# Side-chain swaps in an antibody Fv against a Fervidicola protein

The target is a copper amine oxidase-like N-terminal domain-containing protein from Fervidicola ferrireducens, possibly just one domain of it: MGSQSARVKGKNITLPVSPMIVNKRAMIPVRLAGEALGLDVKWDSKNRMLAVSRESVSAVLKLNSPFMVKSPGGWVDLGVGPALKGGILFVPANFFKEMGFNVRWDSKLKTIEIF

The starting binder is an antibody Fv: VH: QVQLQQSDAELVKPGASVKISCKASGYFFRYLKLHWVKQKPEQGLEWIGYINQFSDKIKYNEKFKGKATLTADKSSSTAYMQLNSLTSEDSAVYFCKMDGPDYWGQGTTLTVSS VL: DIVMTQSQKFMSTSLGNRVSVTCKASQNINKALAWFQQKPGQSPKTLIYSASSRSSGVPDRFTGSGSGTDFTLTINNVQSEDLAEYFCQQYYKSPYTFGGGTKLEIK

Co-folded model of the target and the binder:
């Protein structure tokens, strides 16, 4: 139980207490991590749609749906969709791979590193 | 496969303006960038700019600022490109392209002739 | 602006052969490169994104490679329907510039 941490561009980010991962994927606060990575993160609460972009790639995801529309790339199955818990919007860590970042587990620090 | 429908070909006089439309189908398309591309037979493809209907962000290739004005109607999922002060150099096929599944419109041929 | 150079304007080949179309960026664009196919009288179609990822529905005989400044589209086992013009485009930094195109002809 308890907090997880992530390292984004060399900065430590303390994750909120999160549920265990669906399909063994870590869930990352998309706004916190996205802003640290320079991503533009927009949430349409009415339609429950997440839109995330950087200059080279964009993505659109519906809450709780594992499918995203990526540009370039088209449809991608992330296996787990965005989740809203405690007012915080989470995405699976592999989302950041699709946005063009490296994602790895640092076994020494027991953290997810996104760079 | 065509999820982007562009307005019909245009024949116009120099100095006029024209407004080309691109209607996107599908719910996701309003959240993605919609790009405009110019193609002349001998000069290849040029990126004009994009508009994002959800964020209201517009970005122009500096080369087309003042020539092109990008707008959108969110209620109809239709993007527009207005081309001003037309000359023969503006005669081309103009494509819209959606960022998401990388669909292209069918193209709109513009002929500027006196 | 990032200049995208396709040094060969025309290429000729025979059915079943392998051809390679090259594209060079004037500066490092990492893997932010796409390849498009345009057949006569048609809109472009996306073949490859992220330098090496095939778009949905694109046959396996189309492969992309490269990173940084030098990129290659390879067409294995060329078919008659591959008669087209091929363009690269960088989407690393606006303006998102295209290469000049390479027309593939069948002898």

The site spans target strands, roughly D40 to W75, and their connecting loops. It offers charged side chains (D40, K42, D44, E55), a nonpolar patch (M49, V60, V69, W75) and a turn around P72.

Binder residues carry H: for heavy chain or L: for light, numbered sequentially along each chain; unprefixed residues are the target's. Each mutant is compared with the template, the best design so far. All structures and binding outcomes are computed estimates, and none has been measured.

## H:F54L

Is the binder predicted to attach better after H:F54L?

Result: No, less well. In the template, this CDR-H2 ring lies against K42, D44 and A51. Leucine may cover that surface less well, but the mutant cannot be placed reliably enough to tell. The template stays.

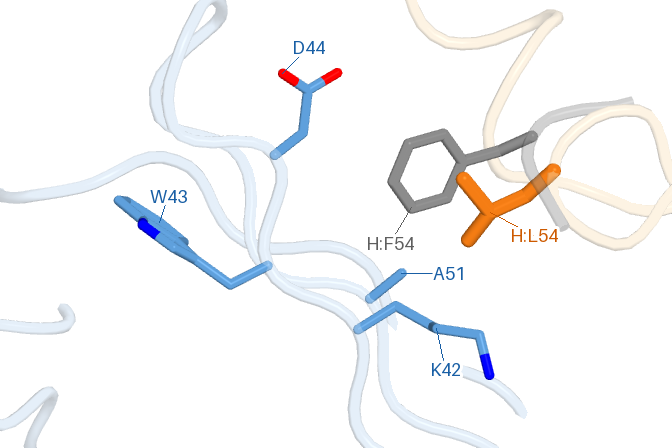
H:F54L near K42, W43, D44 and A51, with the old side chain gray, the new one orange and target residues blue. Here and below, any dashes link polar atoms that lie close in one sampled model; the text goes by what most predictions agree on, which may be fewer bonds.

## H:Y31V and L:Y96L

Would you expect H:Y31V with L:Y96L to loosen the binder's hold?

Result: Yes, the predicted hold loosens greatly. H:Y31 in CDR-H1 hydrogen-bonds to D44 and N47 while covering M49 and V60, and L:Y96 in CDR-L3 rests against E55. Neither replacement side chain can hydrogen-bond, but the mutant's placement is uncertain and neither swap can be blamed alone. Both are dropped.

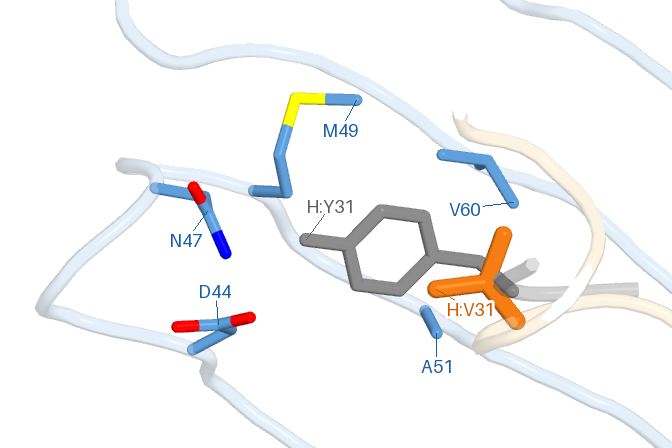
H:Y31V near D44, N47, M49, A51 and V60.

## H:D102E and L:A32Y

Is the H:D102E, L:A32Y mutant predicted to bind more tightly than the template?

Result: Yes, more tightly. In CDR-L1, alanine only grazes S56, whereas tyrosine settles against it, and L:Y91 gains a backbone hydrogen bond there. H:102 in CDR-H3 skims G73 before and after. Fuller coverage of S56 is a plausible cause, though the swaps are not separated. This becomes the template.

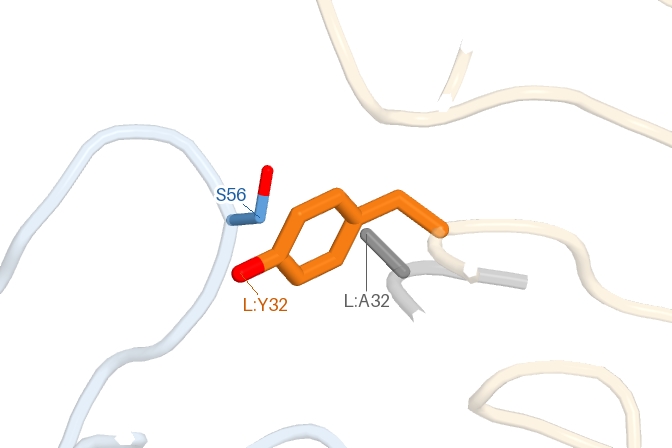
L:A32Y beside S56.

## H:Y103H

Tighter or looser predicted binding after H:Y103H?

Result: Neither, really. Neither ring keeps a lasting target contact from this CDR-H3 position. H:D99 loses its backbone hydrogen bond to S71 without evident cost. The template is unchanged.

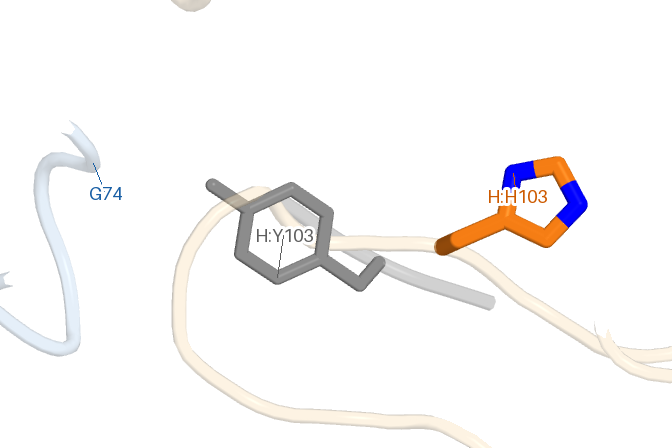
H:Y103H near G74.

## H:Y31R and L:Y96D

How is predicted binding affected by H:Y31R with L:Y96D?

Result: Very negatively. Both tyrosines donate or share hydrogen bonds with target acids, H:Y31 with D44 and L:Y96 with E55. Aspartate could repel E55, and arginine may suit M49 and V60 poorly. With no dependable model of the complex, these remain guesses. Neither swap is kept.

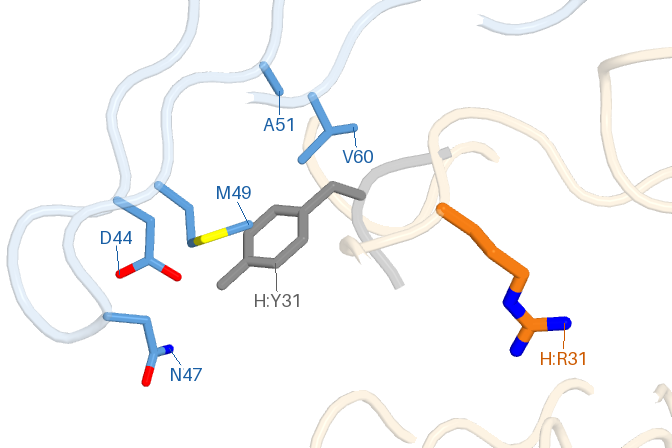
H:Y31R, with the mutant laid onto the earlier design's pose, near D44, N47, M49, A51 and V60.

## H:F54K

Does the modelled binder attach better after H:F54K?

Result: No, far less well. The phenylalanine lies along K42, W43 and D44. Lysine gives up that flat surface and may bring like charges together at K42, though its position cannot be pinned down. The template stands.

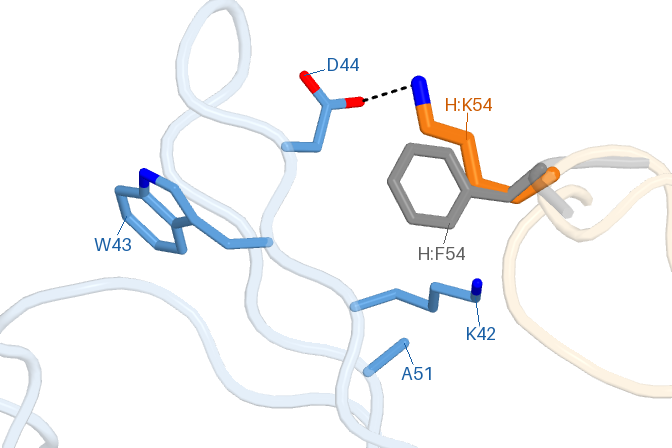
H:F54K near K42, W43, D44 and A51.

## H:Y27R, H:R30T, H:D99G and L:Y32H

Would you expect H:Y27R, H:R30T, H:D99G and L:Y32H together to loosen the hold?

Result: No, the predicted hold is about unchanged. H:27 trades contact with M49 for a hydrogen bond to N47, and H:30 loses its slight touch on D44 and N47. H:G99 gives up a hydrogen bond to S58 but keeps the backbone bond to S71, which needs no side chain. L:H32 still meets S56, although L:Y91 loses its bond there. None is adopted.

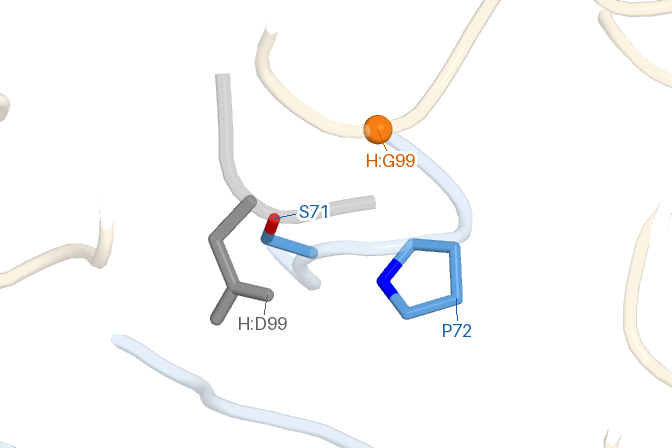
H:D99G near S71 and P72, with the old binder laid onto the new pose.

## H:F28Y and H:Y31L

Is the H:F28Y, H:Y31L mutant computed to bind more tightly?

Result: No, less tightly. H:Y28 keeps V69 and W75 but leaves M49 and V60. H:L31 retains M49 and V60 but cannot hydrogen-bond to D44 or N47. These CDR-H1 losses apparently outweigh a new contact between L:Y32 and V57. Both swaps are discarded.

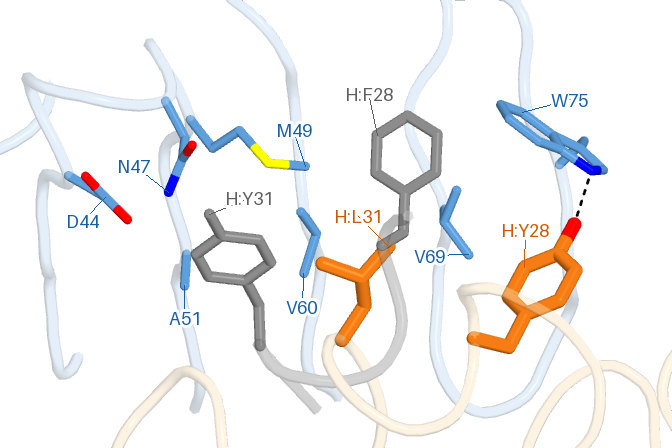
H:Y31L and H:F28Y among D44, N47, M49, V60, V69 and W75.

## H:Y31H and H:D99Y

Tighter or looser in the model after H:Y31H with H:D99Y?

Result: Neither, really. Histidine loses the bond to N47 but keeps the one to D44 and still covers M49 and V60. H:Y99 exchanges hydrogen bonds with S58 and S71 for contact with P72, while H:L32 reaches S71. The template remains.

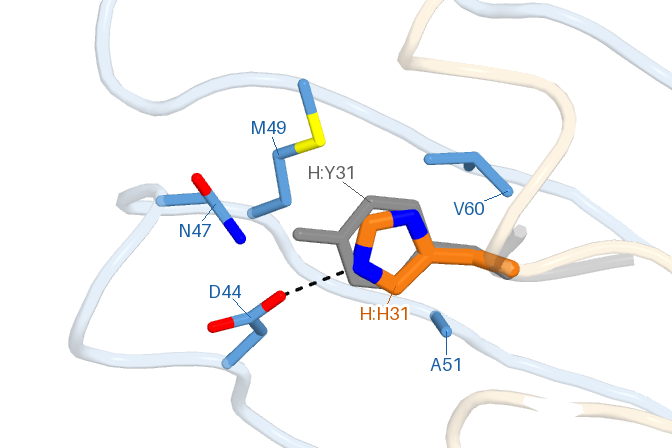
H:Y31H near D44, N47, M49, A51 and V60.

## H:Y31H

How does H:Y31H alone affect predicted binding?

Result: Very negatively. Without tyrosine's grip on D44, N47, M49 and V60, no convincing arrangement emerges. The previous mutant differs only by H:D99Y, so that swap appears to compensate, perhaps through its ring against P72. H:Y31 stays.

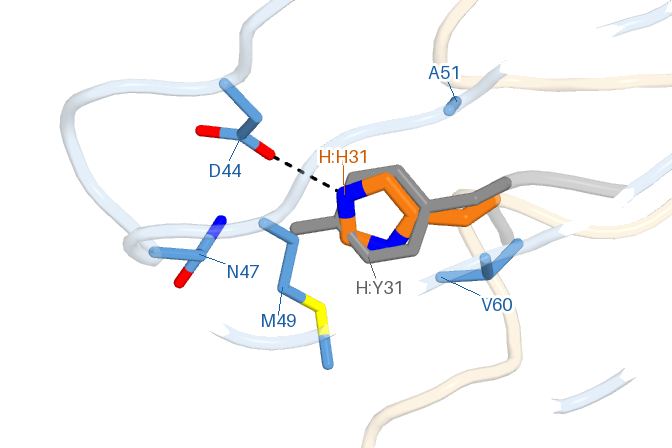
H:Y31H beside D44, N47, M49, A51 and V60.

## H:F28N and H:P101Q

Is attachment predicted to improve after H:F28N with H:P101Q?

Result: No, it weakens. H:F28 covers M49, V60, V69 and W75, a patch that small, polar asparagine would cover poorly. H:P101 has no lasting contact but may shape CDR-H3. The mutant's placement is too uncertain to favor either explanation, and the template is retained.

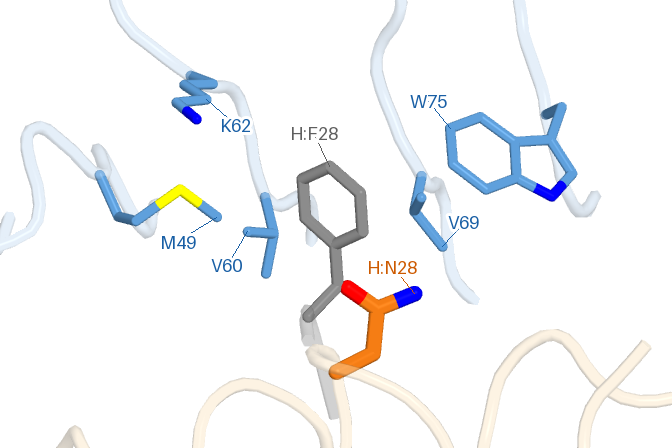
H:F28N near M49, V60, K62, V69 and W75.

## H:S55F

Would you expect H:S55F to loosen the hold?

Result: No, the predicted hold tightens greatly. Serine meets only K42, whereas phenylalanine spreads from CDR-H2 across D40, V41, K42, A51, V52 and S53. K42 also gains a backbone hydrogen bond with H:F54 and a salt bridge with H:D56, though H:D99 loses its backbone bond to S71. The ring probably fills vacant space over the strands and steadies its loop. This is the new template.

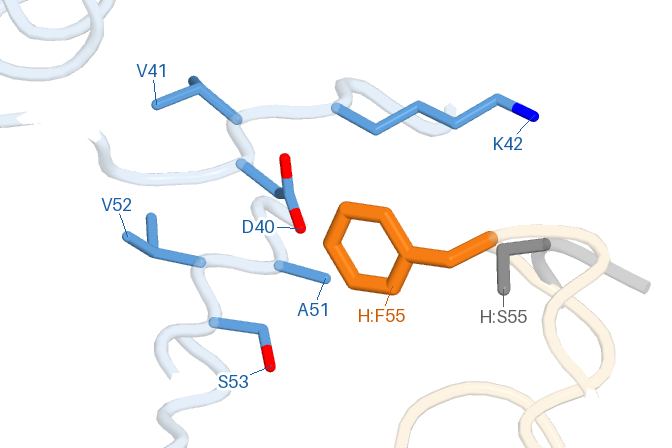
H:S55F over D40, V41, K42, A51, V52 and S53.

## H:Y31K and H:F54L

Is the H:Y31K, H:F54L mutant predicted to bind more tightly?

Result: No, far less tightly. H:K31 forms a salt bridge with D44 and keeps M49 and V60, but loses N47 and A51. H:L54 retains only A51. The H:D56 bridge to K42 disappears, as do hydrogen bonds from H:G100 and H:E102 to S71. The new charge pair seems unable to offset such widespread losses. Neither swap carries forward.

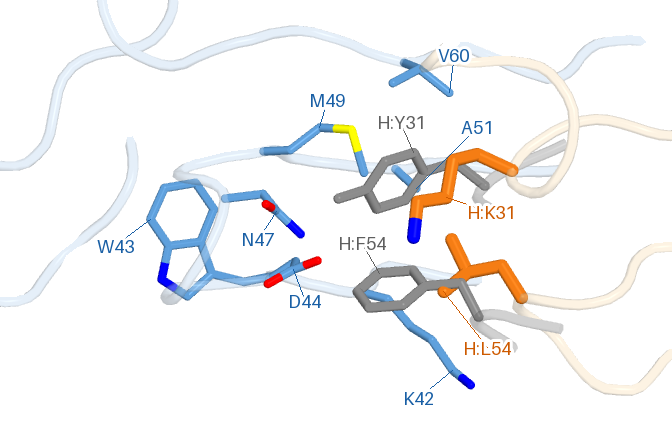
H:Y31K and H:F54L near K42, W43, D44, N47, M49, A51 and V60.

## H:F28D, H:R30Y, H:F54T and L:Y92H

Tighter or looser predicted binding after H:F28D, H:R30Y, H:F54T and L:Y92H?

Result: Neither, really. H:28 leaves the nonpolar patch, and the salt bridges from H:30 to D44 and H:D56 to K42 vanish. H:T54 covers less but keeps its backbone bond to K42. Meanwhile L:H92 gains a backbone bond to S56, and H:L32 reaches S58, A59 and S71 as H:D99 and H:G100 lose contacts with S71. The contacts do not fully explain the tie, but rings at H:28 and H:54 appear dispensable in this combination. The template stays.

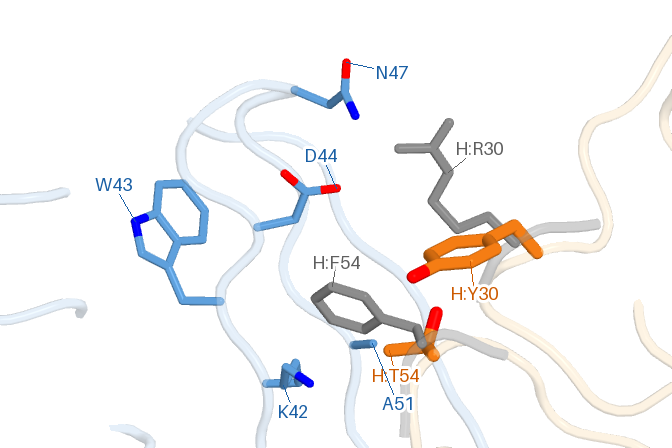
H:F54T and H:R30Y near K42, W43, D44, N47 and A51.

## H:R30K and H:G100P

How is modelled binding affected by H:R30K with H:G100P?

Result: Positively. Lysine preserves the salt bridge to D44. Proline gives up glycine's backbone bond to S71 and lightly brushes K70 through G73; H:E102 also loses its S71 bond, while H:L32 gains contact there. The contacts offer no clear reason, though proline may stiffen CDR-H3 in a useful shape. Both swaps enter the template.

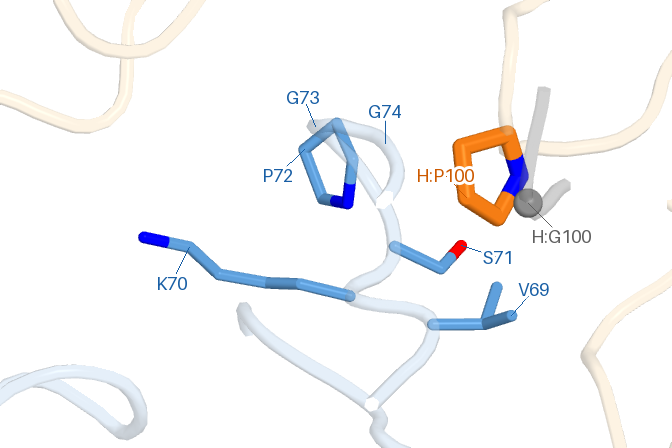
H:G100P along V69, K70, S71, P72, G73 and G74.

## H:L32F, H:N52I, H:D99G and L:Y92D

Is the binder predicted to attach better after H:L32F, H:N52I, H:D99G and L:Y92D?

Result: Yes, better. H:L32 meets V60 and S71, and phenylalanine extends this to S58, A59, V69 and K70. H:G99 leaves P72 but keeps its backbone bond to S71, and H:E102 regains a bond there. H:52 and L:92 remain marginal, while L:S94 and L:Y96 lose contacts with E55. The larger ring is a likely contributor, though no swap is isolated. All four join the template.

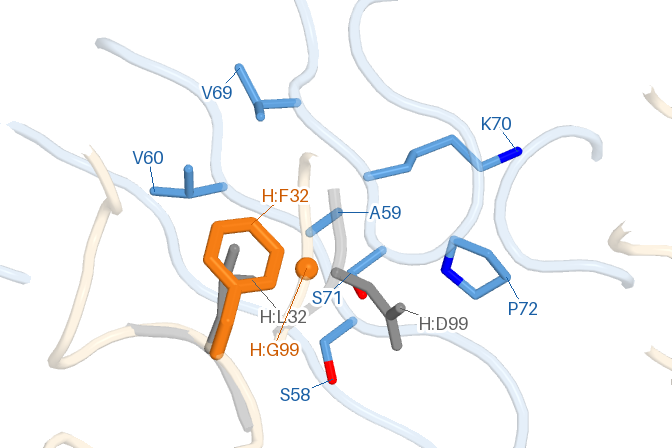
H:L32F and H:D99G near S58, A59, V60, V69, K70, S71 and P72.

## L:Y49L and L:Y96R

Would you expect L:Y49L with L:Y96R to loosen the hold?

Result: No, the predicted hold is about the same. At framework position L:49, leucine keeps P72 but loses tyrosine's contact and hydrogen bond with G73, and H:P100 slips off G74. L:R96 bonds only to the backbone of E55, while L:S94 picks up the side chain. Gains and losses may cancel. Neither swap is kept.

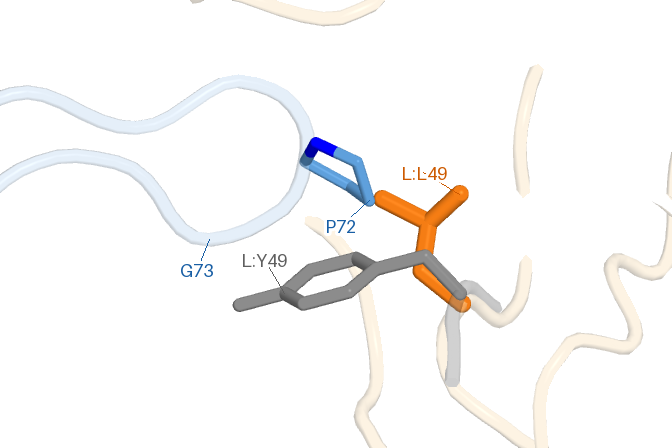
L:Y49L beside P72 and G73.

## What the target wants

The best design carries H:R30K, H:L32F, H:N52I, H:S55F, H:D99G, H:G100P, H:D102E, L:A32Y and L:Y92D. It is predicted to bind far better than the start, with a confidently modelled interface.

Its sequence is: VH: QVQLQQSDAELVKPGASVKISCKASGYFFKYFKLHWVKQKPEQGLEWIGYIIQFFDKIKYNEKFKGKATLTADKSSSTAYMQLNSLTSEDSAVYFCKMGPPEYWGQGTTLTVSS VL: DIVMTQSQKFMSTSLGNRVSVTCKASQNINKYLAWFQQKPGQSPKTLIYSASSRSSGVPDRFTGSGSGTDFTLTINNVQSEDLAEYFCQQYDKSPYTFGGGTKLEIK

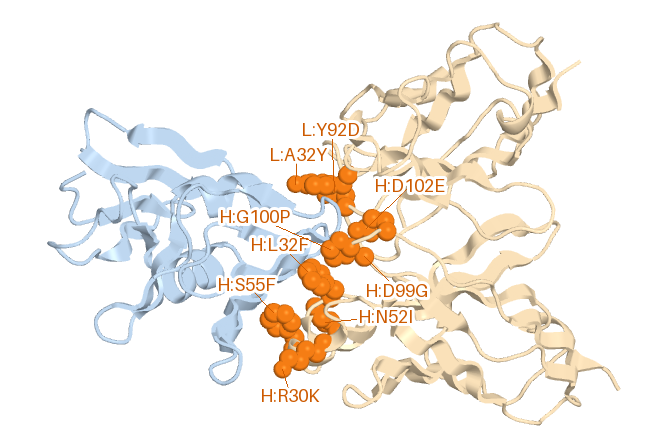
The whole final complex, with the target pale blue, the binder pale orange and side chains that differ from the start as orange spheres.

The predictions favor aromatic rings laid across the target's strands. The clearest case is phenylalanine at H:55, over D40 to K42 and A51 to S53. Tyrosine suits H:31, bonding to D44 while covering M49 and V60. Phenylalanine also suits H:32, H:28 and H:54, although the first arrives with other swaps and the other two can be replaced in one combination.

Around these rings, the models favor complementary charges: lysine at H:30, H:57 and H:59 for D44, D40 and E55, and aspartate at H:56 for K42. Glycine at H:99, proline at H:100 and glutamate at H:102 fit the S71 turn, while light-chain tyrosines meet E55, S56 and P72.

The predictions discourage leucine or lysine at H:54 and replacing H:Y31 without compensation elsewhere. Even a new salt bridge may not repay the loss of a ring that both covers the surface and hydrogen-bonds to it.